The binder covers a mixed surface on a glyoxalase/fosfomycin resistance/dioxygenase domain-containing protein from Kurthia. Part of it is a helical face with exposed hydrophobic side chains, and the rest is mostly loops, with charged residues scattered around them.

Target sequence: MSPMQNSEKEILVSDLELSVDYYSTILGIQGEGSKFVDEKKKFVIHLKQATDVTEIHPKKLQPELYVCVDTVEELYSMYLTYRNNGALFAFNPRDTYEEGIRFKEFAIRDLDGYVIAFKTTLSKENQAVH

Starting binder, a 65-residue minibinder: NEEKKHLRSLIRIYEQSMEMALILKEEKREDPGGPYLSEDYYQEAYDETKRRREKAKAELAKLEQ

Predicted complex (target, then binder):
Amino acid sequence: MSPMQNSEKEILVSDLELSVDYYSTILGIQGEGSKFVDEKKKFVIHLKQATDVTEIHPKKLQPELYVCVDTVEELYSMYLTYRNNGALFAFNPRDTYEEGIRFKEFAIRDLDGYVIAFKTTLSKENQAVH
Amino acid sequence: NEEKKHLRSLIRIYEQSMEMALILKEEKREDPGGPYLSEDYYQEAYDETKRRREKAKAELAKLEQ
Repeated sequence: MSPMQNSEKEILVSDLELSVDYYSTILGIQGEGSKFVDEKKKFVIHLKQATDVTEIHPKKLQPELYVCVDTVEELYSMYLTYRNNGALFAFNPRDTYEEGIRFKEFAIRDLDGYVIAFKTTLSKENQAVH
Repeated sequence: NEEKKHLRSLIRIYEQSMEMALILKEEKREDPGGPYLSEDYYQEAYDETKRRREKAKAELAKLEQ
């Protein structure tokens, strides 16, 4: 049995109830209370109510979480779903490169401006962008 | 009912998303080289979210008649 050993992030939000609704409806992530878990993509997000809105400091340059997606087809399906649901984006799907490895990636911003990025590895055999 | 509750939640989500779009638009204006989409993108996101909010409000009003 493989335990959840992937990205785990606590995110302080201005309105917990509203953020829970956003993550479950706009982003379509399965959750229990304020804990959002995706076993396939191996991440855990804990939403927590900030005691003061001045404690909310989304990083401008760095996602709070990178979510690995299995295929480019799934990545674009998620992107289109979020766009059709009215999500706010940090950036649209684009190619990125790290140490010679090519990725396709996009990112959303949540209601408090936190960035969540989604990316997948592209091989030389993946030629289409949808 | 559950549909009304859903619409009220969407309206609140859209309102906060509209505020975030304006914040990000201003942050982009203050830091043009930053990791943001364009000011035009954030303005369009605001306008589209406002349209979605107004549609949700209209649907809610029809259910409350």

All structures and changes in binding described here come from computation, not experiment.

The binder's first helix lays Ile13 against target Leu18, Asp21, Tyr22 and Leu111, while its Met20 and Leu24 rest on target Leu88. A loop follows, placing Leu37 against the target's Phe89, Ala90 and Phe91, and a second helix adds hydrogen bonds to the target backbone. Each mutant is compared with the template, meaning the best design so far, which initially is the starting binder. Changes always refer to binder positions.

## Mutant 1: position 9

The change p.Ser9Lys is predicted to leave the stability of the complex about the same. Ser9, on the first helix, hydrogen bonds to target Asp21, and lysine instead lies against that residue and forms a salt bridge. An exposed ion pair has to compete with water, so it may be worth little more than the bond it replaces. The template keeps serine.

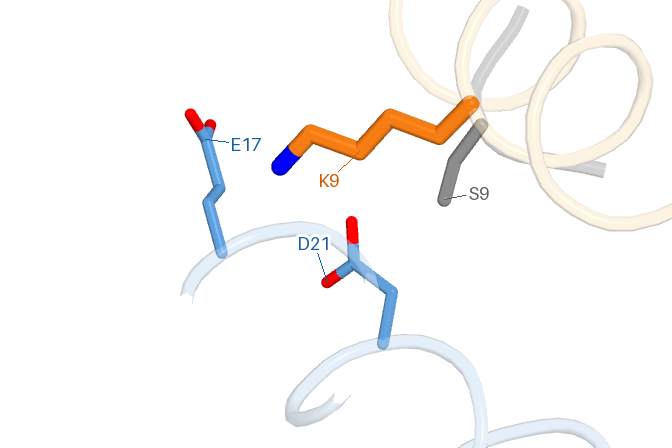
Close-up of p.Ser9Lys near target Glu17 and Asp21, with the old side chain in gray, the new one in orange and target residues in blue. Only one of the repeated predictions is pictured each time, with dashes for its possible hydrogen bonds; only those that persist from model to model count as bonds in the text.

## Mutant 2: positions 42 and 45

Together, p.Tyr42Trp/p.Ala45Pro are predicted to destabilize the complex. Both sit on the second helix, where Tyr42 grazes target Leu88 and Phe89, and Ala45 grazes Leu88. Tryptophan finds no consistent partner, proline gets no closer, and binder Leu37 loses target Phe89. Proline lacks the amide hydrogen a helix needs and may strain it, but this pair cannot apportion the blame. Neither change is kept.

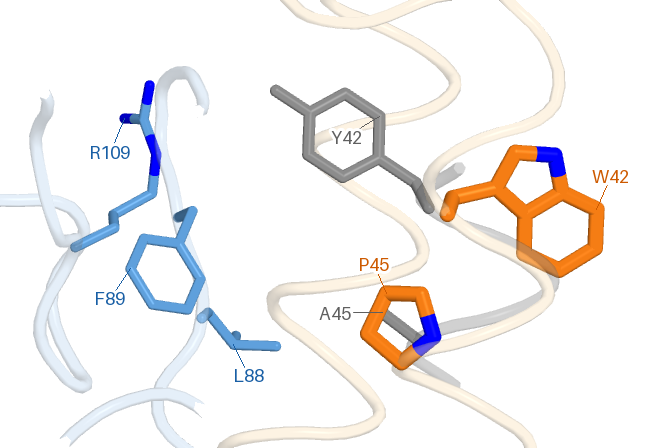
The p.Tyr42Trp/p.Ala45Pro changes with target Leu88, Phe89 and Arg109.

## Mutant 3: position 42

On its own, p.Tyr42Trp is also predicted to destabilize the complex, so a penalty appears even without proline. This time the indole lies against target Arg109, and binder Leu24 again parts from target Leu88. The larger ring may fit this spot poorly, although the contacts give no clear cause. Tyrosine stays.

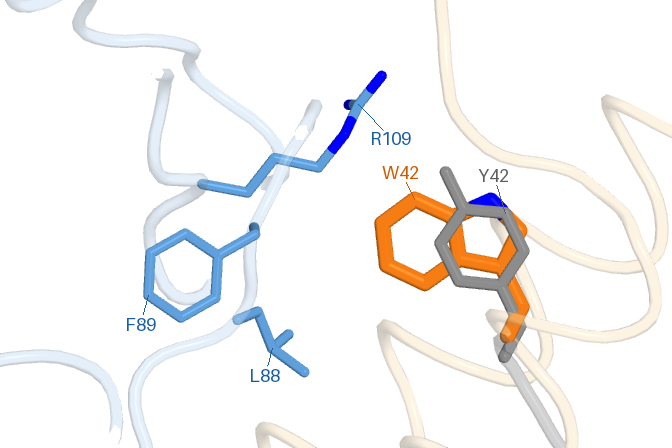
The p.Tyr42Trp change beside target Leu88, Phe89 and Arg109.

## Mutant 4: position 13

With p.Ile13Phe, the complex is predicted to be strongly destabilized. Phenylalanine retains target Leu18 and Tyr22 but gives up Asp21 and Leu111. Binder Gln16 and Tyr41 also lose their hydrogen bonds to the target backbone, and new salt bridges from binder Glu27 and Glu30 do not make up the deficit. The likely reading is that a rigid ring cannot settle into the space isoleucine fills, which shifts the binder. The change is dropped.

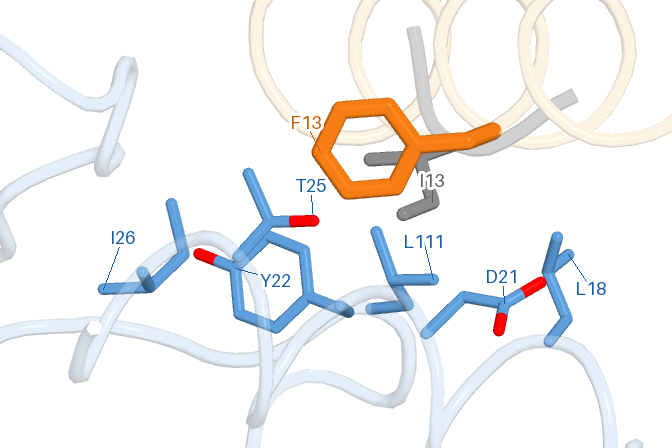
The p.Ile13Phe change among target Leu18, Asp21, Tyr22, Thr25, Ile26 and Leu111.

## Mutant 5: positions 24 and 36

The pair p.Leu24Glu/p.Tyr36Trp is predicted to have little effect on stability. Glu24 trades leucine's contact with target Leu88 for a salt bridge to Arg109. In the binder's loop, Tyr36 lies against target Lys60 and Arg109, whereas tryptophan hydrogen bonds to the Lys60 backbone and spreads over Lys60, Leu61, Gln62, Ala90, Phe91 and Val115. A broader footprint need not improve a design, though one change could be masking the other. The template is unchanged.

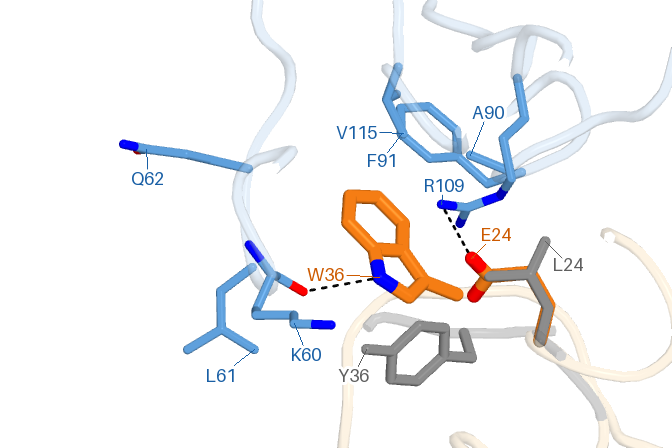
The p.Leu24Glu/p.Tyr36Trp changes with target Lys60, Leu61, Gln62, Ala90, Phe91, Arg109 and Val115.

## Mutant 6: position 16

Introducing p.Gln16His is predicted to destabilize the complex. Gln16, on the first helix, both leans on target Leu111 and hydrogen bonds to its backbone. Histidine touches Leu111 and Leu18 but makes no such bond. Plausibly, its modest ring offers too little packing to repay that loss. Glutamine remains.

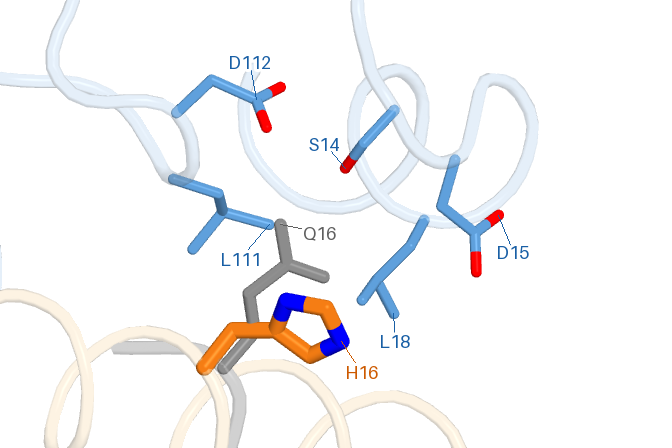
The p.Gln16His change near target Asp15, Leu18, Leu111 and Asp112.

## Mutant 7: positions 24 and 41

No real shift in stability is predicted for p.Leu24Gln/p.Tyr41Asn. Gln24 stays against target Arg109 but leaves Leu88, and the short Asn41 loses tyrosine's hydrogen bond to the target Phe89 backbone without finding another partner. Meanwhile, binder Glu27 gains a salt bridge to Arg109. Either the lost contacts matter little in this template or the new one offsets them. The pair is not carried forward.

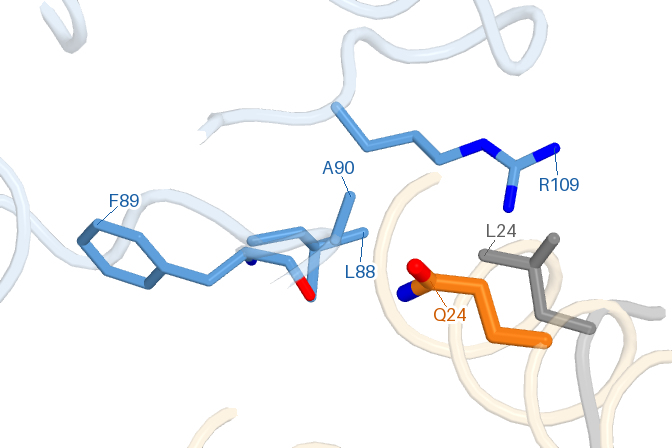
The p.Leu24Gln change beside target Leu88, Phe89, Ala90 and Arg109.

## Mutant 8: position 16

For p.Gln16Tyr, the predicted stability is essentially that of the template. Like histidine, tyrosine contacts target Leu18 and Leu111 and forfeits the backbone hydrogen bond, so that bond is not indispensable. The larger ring may cover the leucines well enough to compensate, or the salt bridge that appears between binder Glu27 and target Arg109 may help. Gln16 is retained.

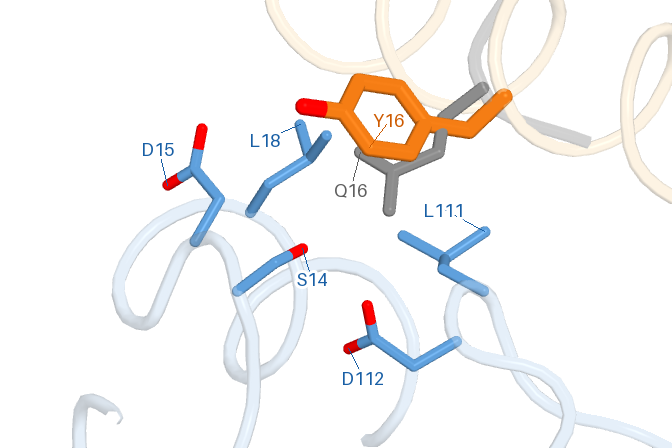
The p.Gln16Tyr change near target Asp15, Leu18, Leu111 and Asp112.

## Mutant 9: positions 12 and 27

The combination p.Arg12Val/p.Glu27Tyr is predicted to destabilize the complex. Val12 still touches target Leu18, but cannot replace arginine's salt bridge to Asp15. Further along the first helix, neither glutamate nor tyrosine at position 27 holds a lasting contact. The missing ion pair is the obvious suspect, though neither change is tested alone. Both are discarded.

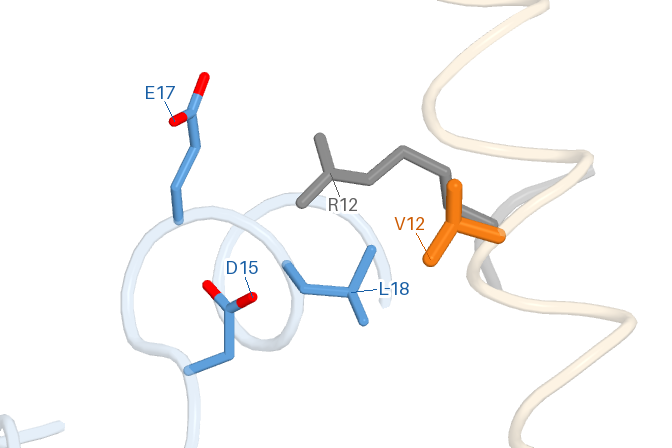
The p.Arg12Val change with target Asp15, Glu17 and Leu18.

## Mutant 10: positions 13 and 45

Combining p.Ile13Phe/p.Ala45Gln is predicted to destabilize the complex severely. Phe13 now contacts target Leu18, Tyr22, Ile26 and Leu111, though it again misses Asp21, and Gln45 settles against target Leu88 more fully than alanine does. Since phenylalanine alone carries a similarly large penalty, it is the probable culprit, and the worth of Gln45 cannot be read from this pair. The template stands.

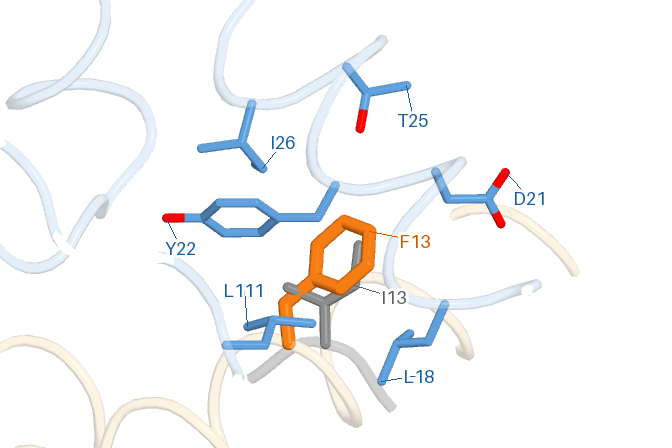
The p.Ile13Phe change surrounded by target Leu18, Asp21, Tyr22, Thr25, Ile26 and Leu111.

## Mutant 11: position 45

The single change p.Ala45Val is predicted to destabilize the complex. Valine only brushes target Leu88, just as alanine does, so the contacts don't account for the result. One possibility is that its branched side chain suits a helix less well while being too short to gain anything from the target. It is not kept.

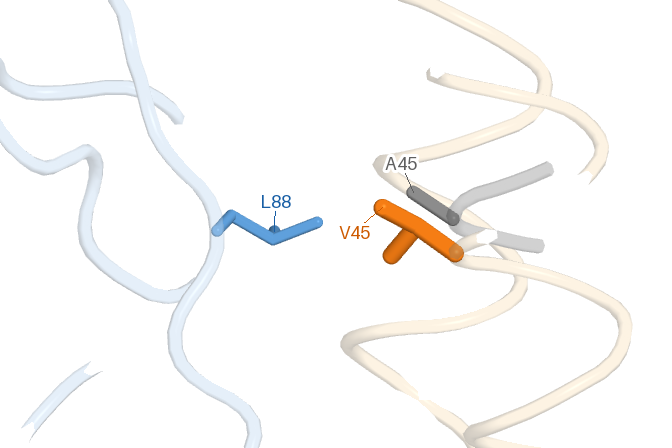
The p.Ala45Val change next to target Leu88.

## Mutant 12: positions 9 and 16

With p.Ser9Asn/p.Gln16Thr, the prediction is a destabilized complex. Asn9 preserves the hydrogen bond to target Asp21 and adds contact with Leu18. Thr16 still touches target Leu111 but no longer bonds to its backbone. As with histidine, position 16 may be losing that bond without enough packing in return, though asparagine could contribute too. Neither change enters the template.

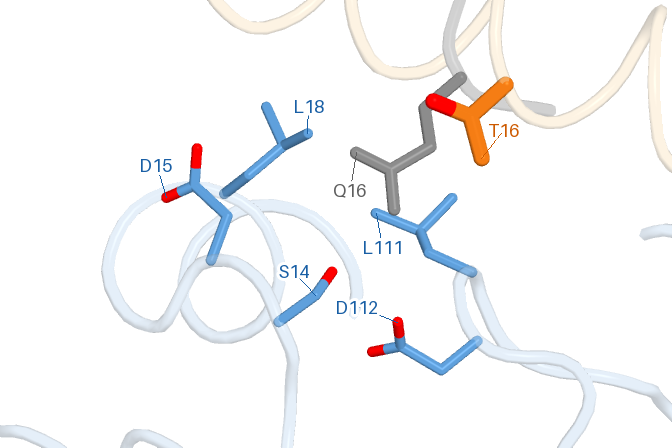
The p.Gln16Thr change near target Asp15, Leu18, Leu111 and Asp112.

## Mutant 13: positions 37 and 52

The pair p.Leu37Pro/p.Arg52Phe is predicted to stabilize the complex. In the binder's loop, Pro37 keeps target Ala90 and Phe91 while releasing Phe89. On the second helix, Arg52 touches target Gly86 and hydrogen bonds to the Asn84 backbone, whereas phenylalanine lies across Asn84, Asn85 and Gly86. Binder Tyr14 also gains a hydrogen bond to the Asn85 backbone, and Ile13 reaches target Ile26.

Glycine leaves the backbone exposed, which may suit a flat ring, and proline may stiffen the loop. Their shares cannot be separated, and both go into the new template.

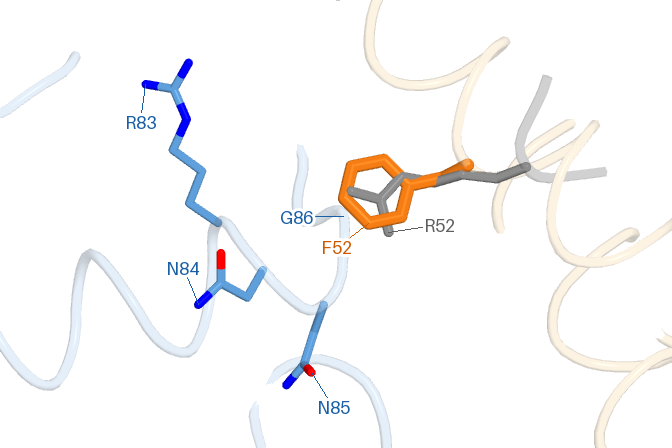
The p.Arg52Phe change alongside target Arg83, Asn84, Asn85 and Gly86.

## Mutant 14: position 45

Made alone on this template, p.Ala45Gln is predicted to stabilize the complex. Where alanine hardly reaches target Leu88, glutamine lies along Leu88 and Phe89 and hydrogen bonds to the Phe89 backbone. Binder Tyr41 now contacts target Ala90 and Phe91 and bonds to the Asn92 backbone. Glutamine seems to supply the reach and polar tip that valine and proline lack, and its earlier pairing with Phe13 may have hidden any benefit. Gln45 joins the template.

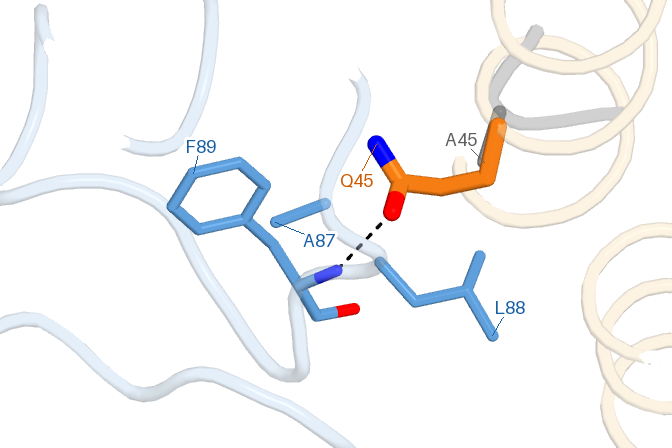
The p.Ala45Gln change beside target Ala87, Leu88 and Phe89.

## Mutant 15: positions 14 and 17

A large destabilization of the complex is predicted for p.Tyr14Met/p.Ser17Met. In the template, binder Tyr14 rests on target Ile26 and Gly86 and hydrogen bonds to the Asn85 backbone, all of which methionine loses. Binder Ser17 sits against target Leu88, while Met17 reaches toward Tyr22 and Ala87 instead. Binder Ile13 also loses target Ile26. Removing the tyrosine, crowding the serine's space, or both could be responsible. The pair is rejected.

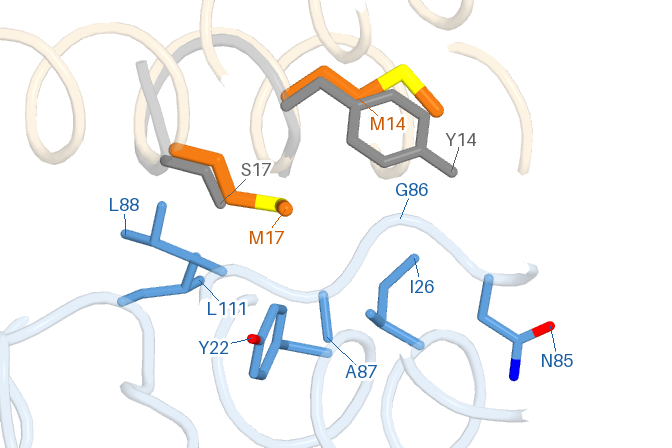
The p.Tyr14Met/p.Ser17Met changes with target Tyr22, Ile26, Asn85, Gly86, Ala87, Leu88 and Leu111.

## Mutant 16: positions 24 and 35

Together, p.Leu24Thr/p.Pro35Ala are predicted to stabilize the complex. Leu24 merely rests against target Arg109, whereas threonine hydrogen bonds to it. In the binder's loop, Ala35 gives up proline's contact with target Leu61 but keeps the backbone hydrogen bond to Arg94. Binder Met20 and Ala21 gain contact with target Arg109 and Leu88, respectively.

A small polar residue may let the helix sit closer. Polarity alone is not clearly enough, since the pairs containing Glu24 or Gln24 bring no gain, and the credit could belong to Ala35. Both changes are kept.

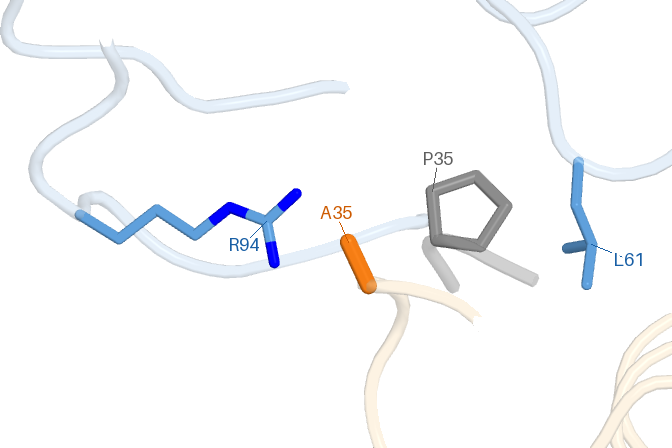
The p.Pro35Ala change near target Leu61 and Arg94.

## The resulting design

Mutant 16 is the best design overall, carrying p.Leu24Thr/p.Pro35Ala/p.Leu37Pro/p.Ala45Gln/p.Arg52Phe. Its complex is predicted to be far more stable than the starting one, and the interface is modelled with confidence.

Final binder: NEEKKHLRSLIRIYEQSMEMALITKEEKREDPGGAYPSEDYYQEQYDETKRFREKAKAELAKLEQ

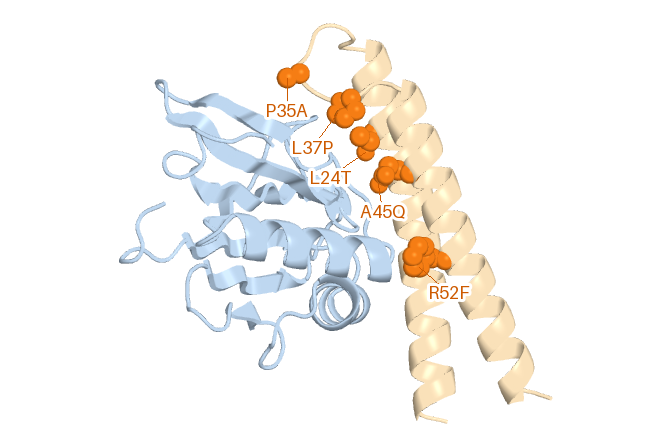
The whole final complex, with the target in pale blue, the binder in pale orange and side chains that differ from the start as orange spheres.

On the target's helical face, the predictions favor a compact aliphatic residue, binder Ile13, against Leu18, Tyr22, Ile26 and Leu111. Around it, they favor keeping Arg12 for target Asp15, Tyr14 for target Ile26 and the Asn85 backbone, and Gln16 for target Leu111, although tyrosine is tolerated at 16. Binder Met20, never varied, covers target Leu88, Arg109, Asp112 and Gly113.

Along the target loop running through Leu88 to Asn92, they favor side chains that both pack and hydrogen bond. Binder Gln45 is the clearest case, with Tyr41 and Tyr42 doing similar work nearby. They also favor Phe52 over target Gly86 together with Pro37 on target Phe91, and Thr24 at target Arg109 together with Ala35, though each is supported only as a pair.

The predictions argue against phenylalanine at binder position 13 and methionines at 14 and 17 together, and less strongly against tryptophan at 42, histidine at 16 and valine at 45. Extra bulk or another salt bridge is not reliably rewarded here, and what appears to count is a side chain sized to its site.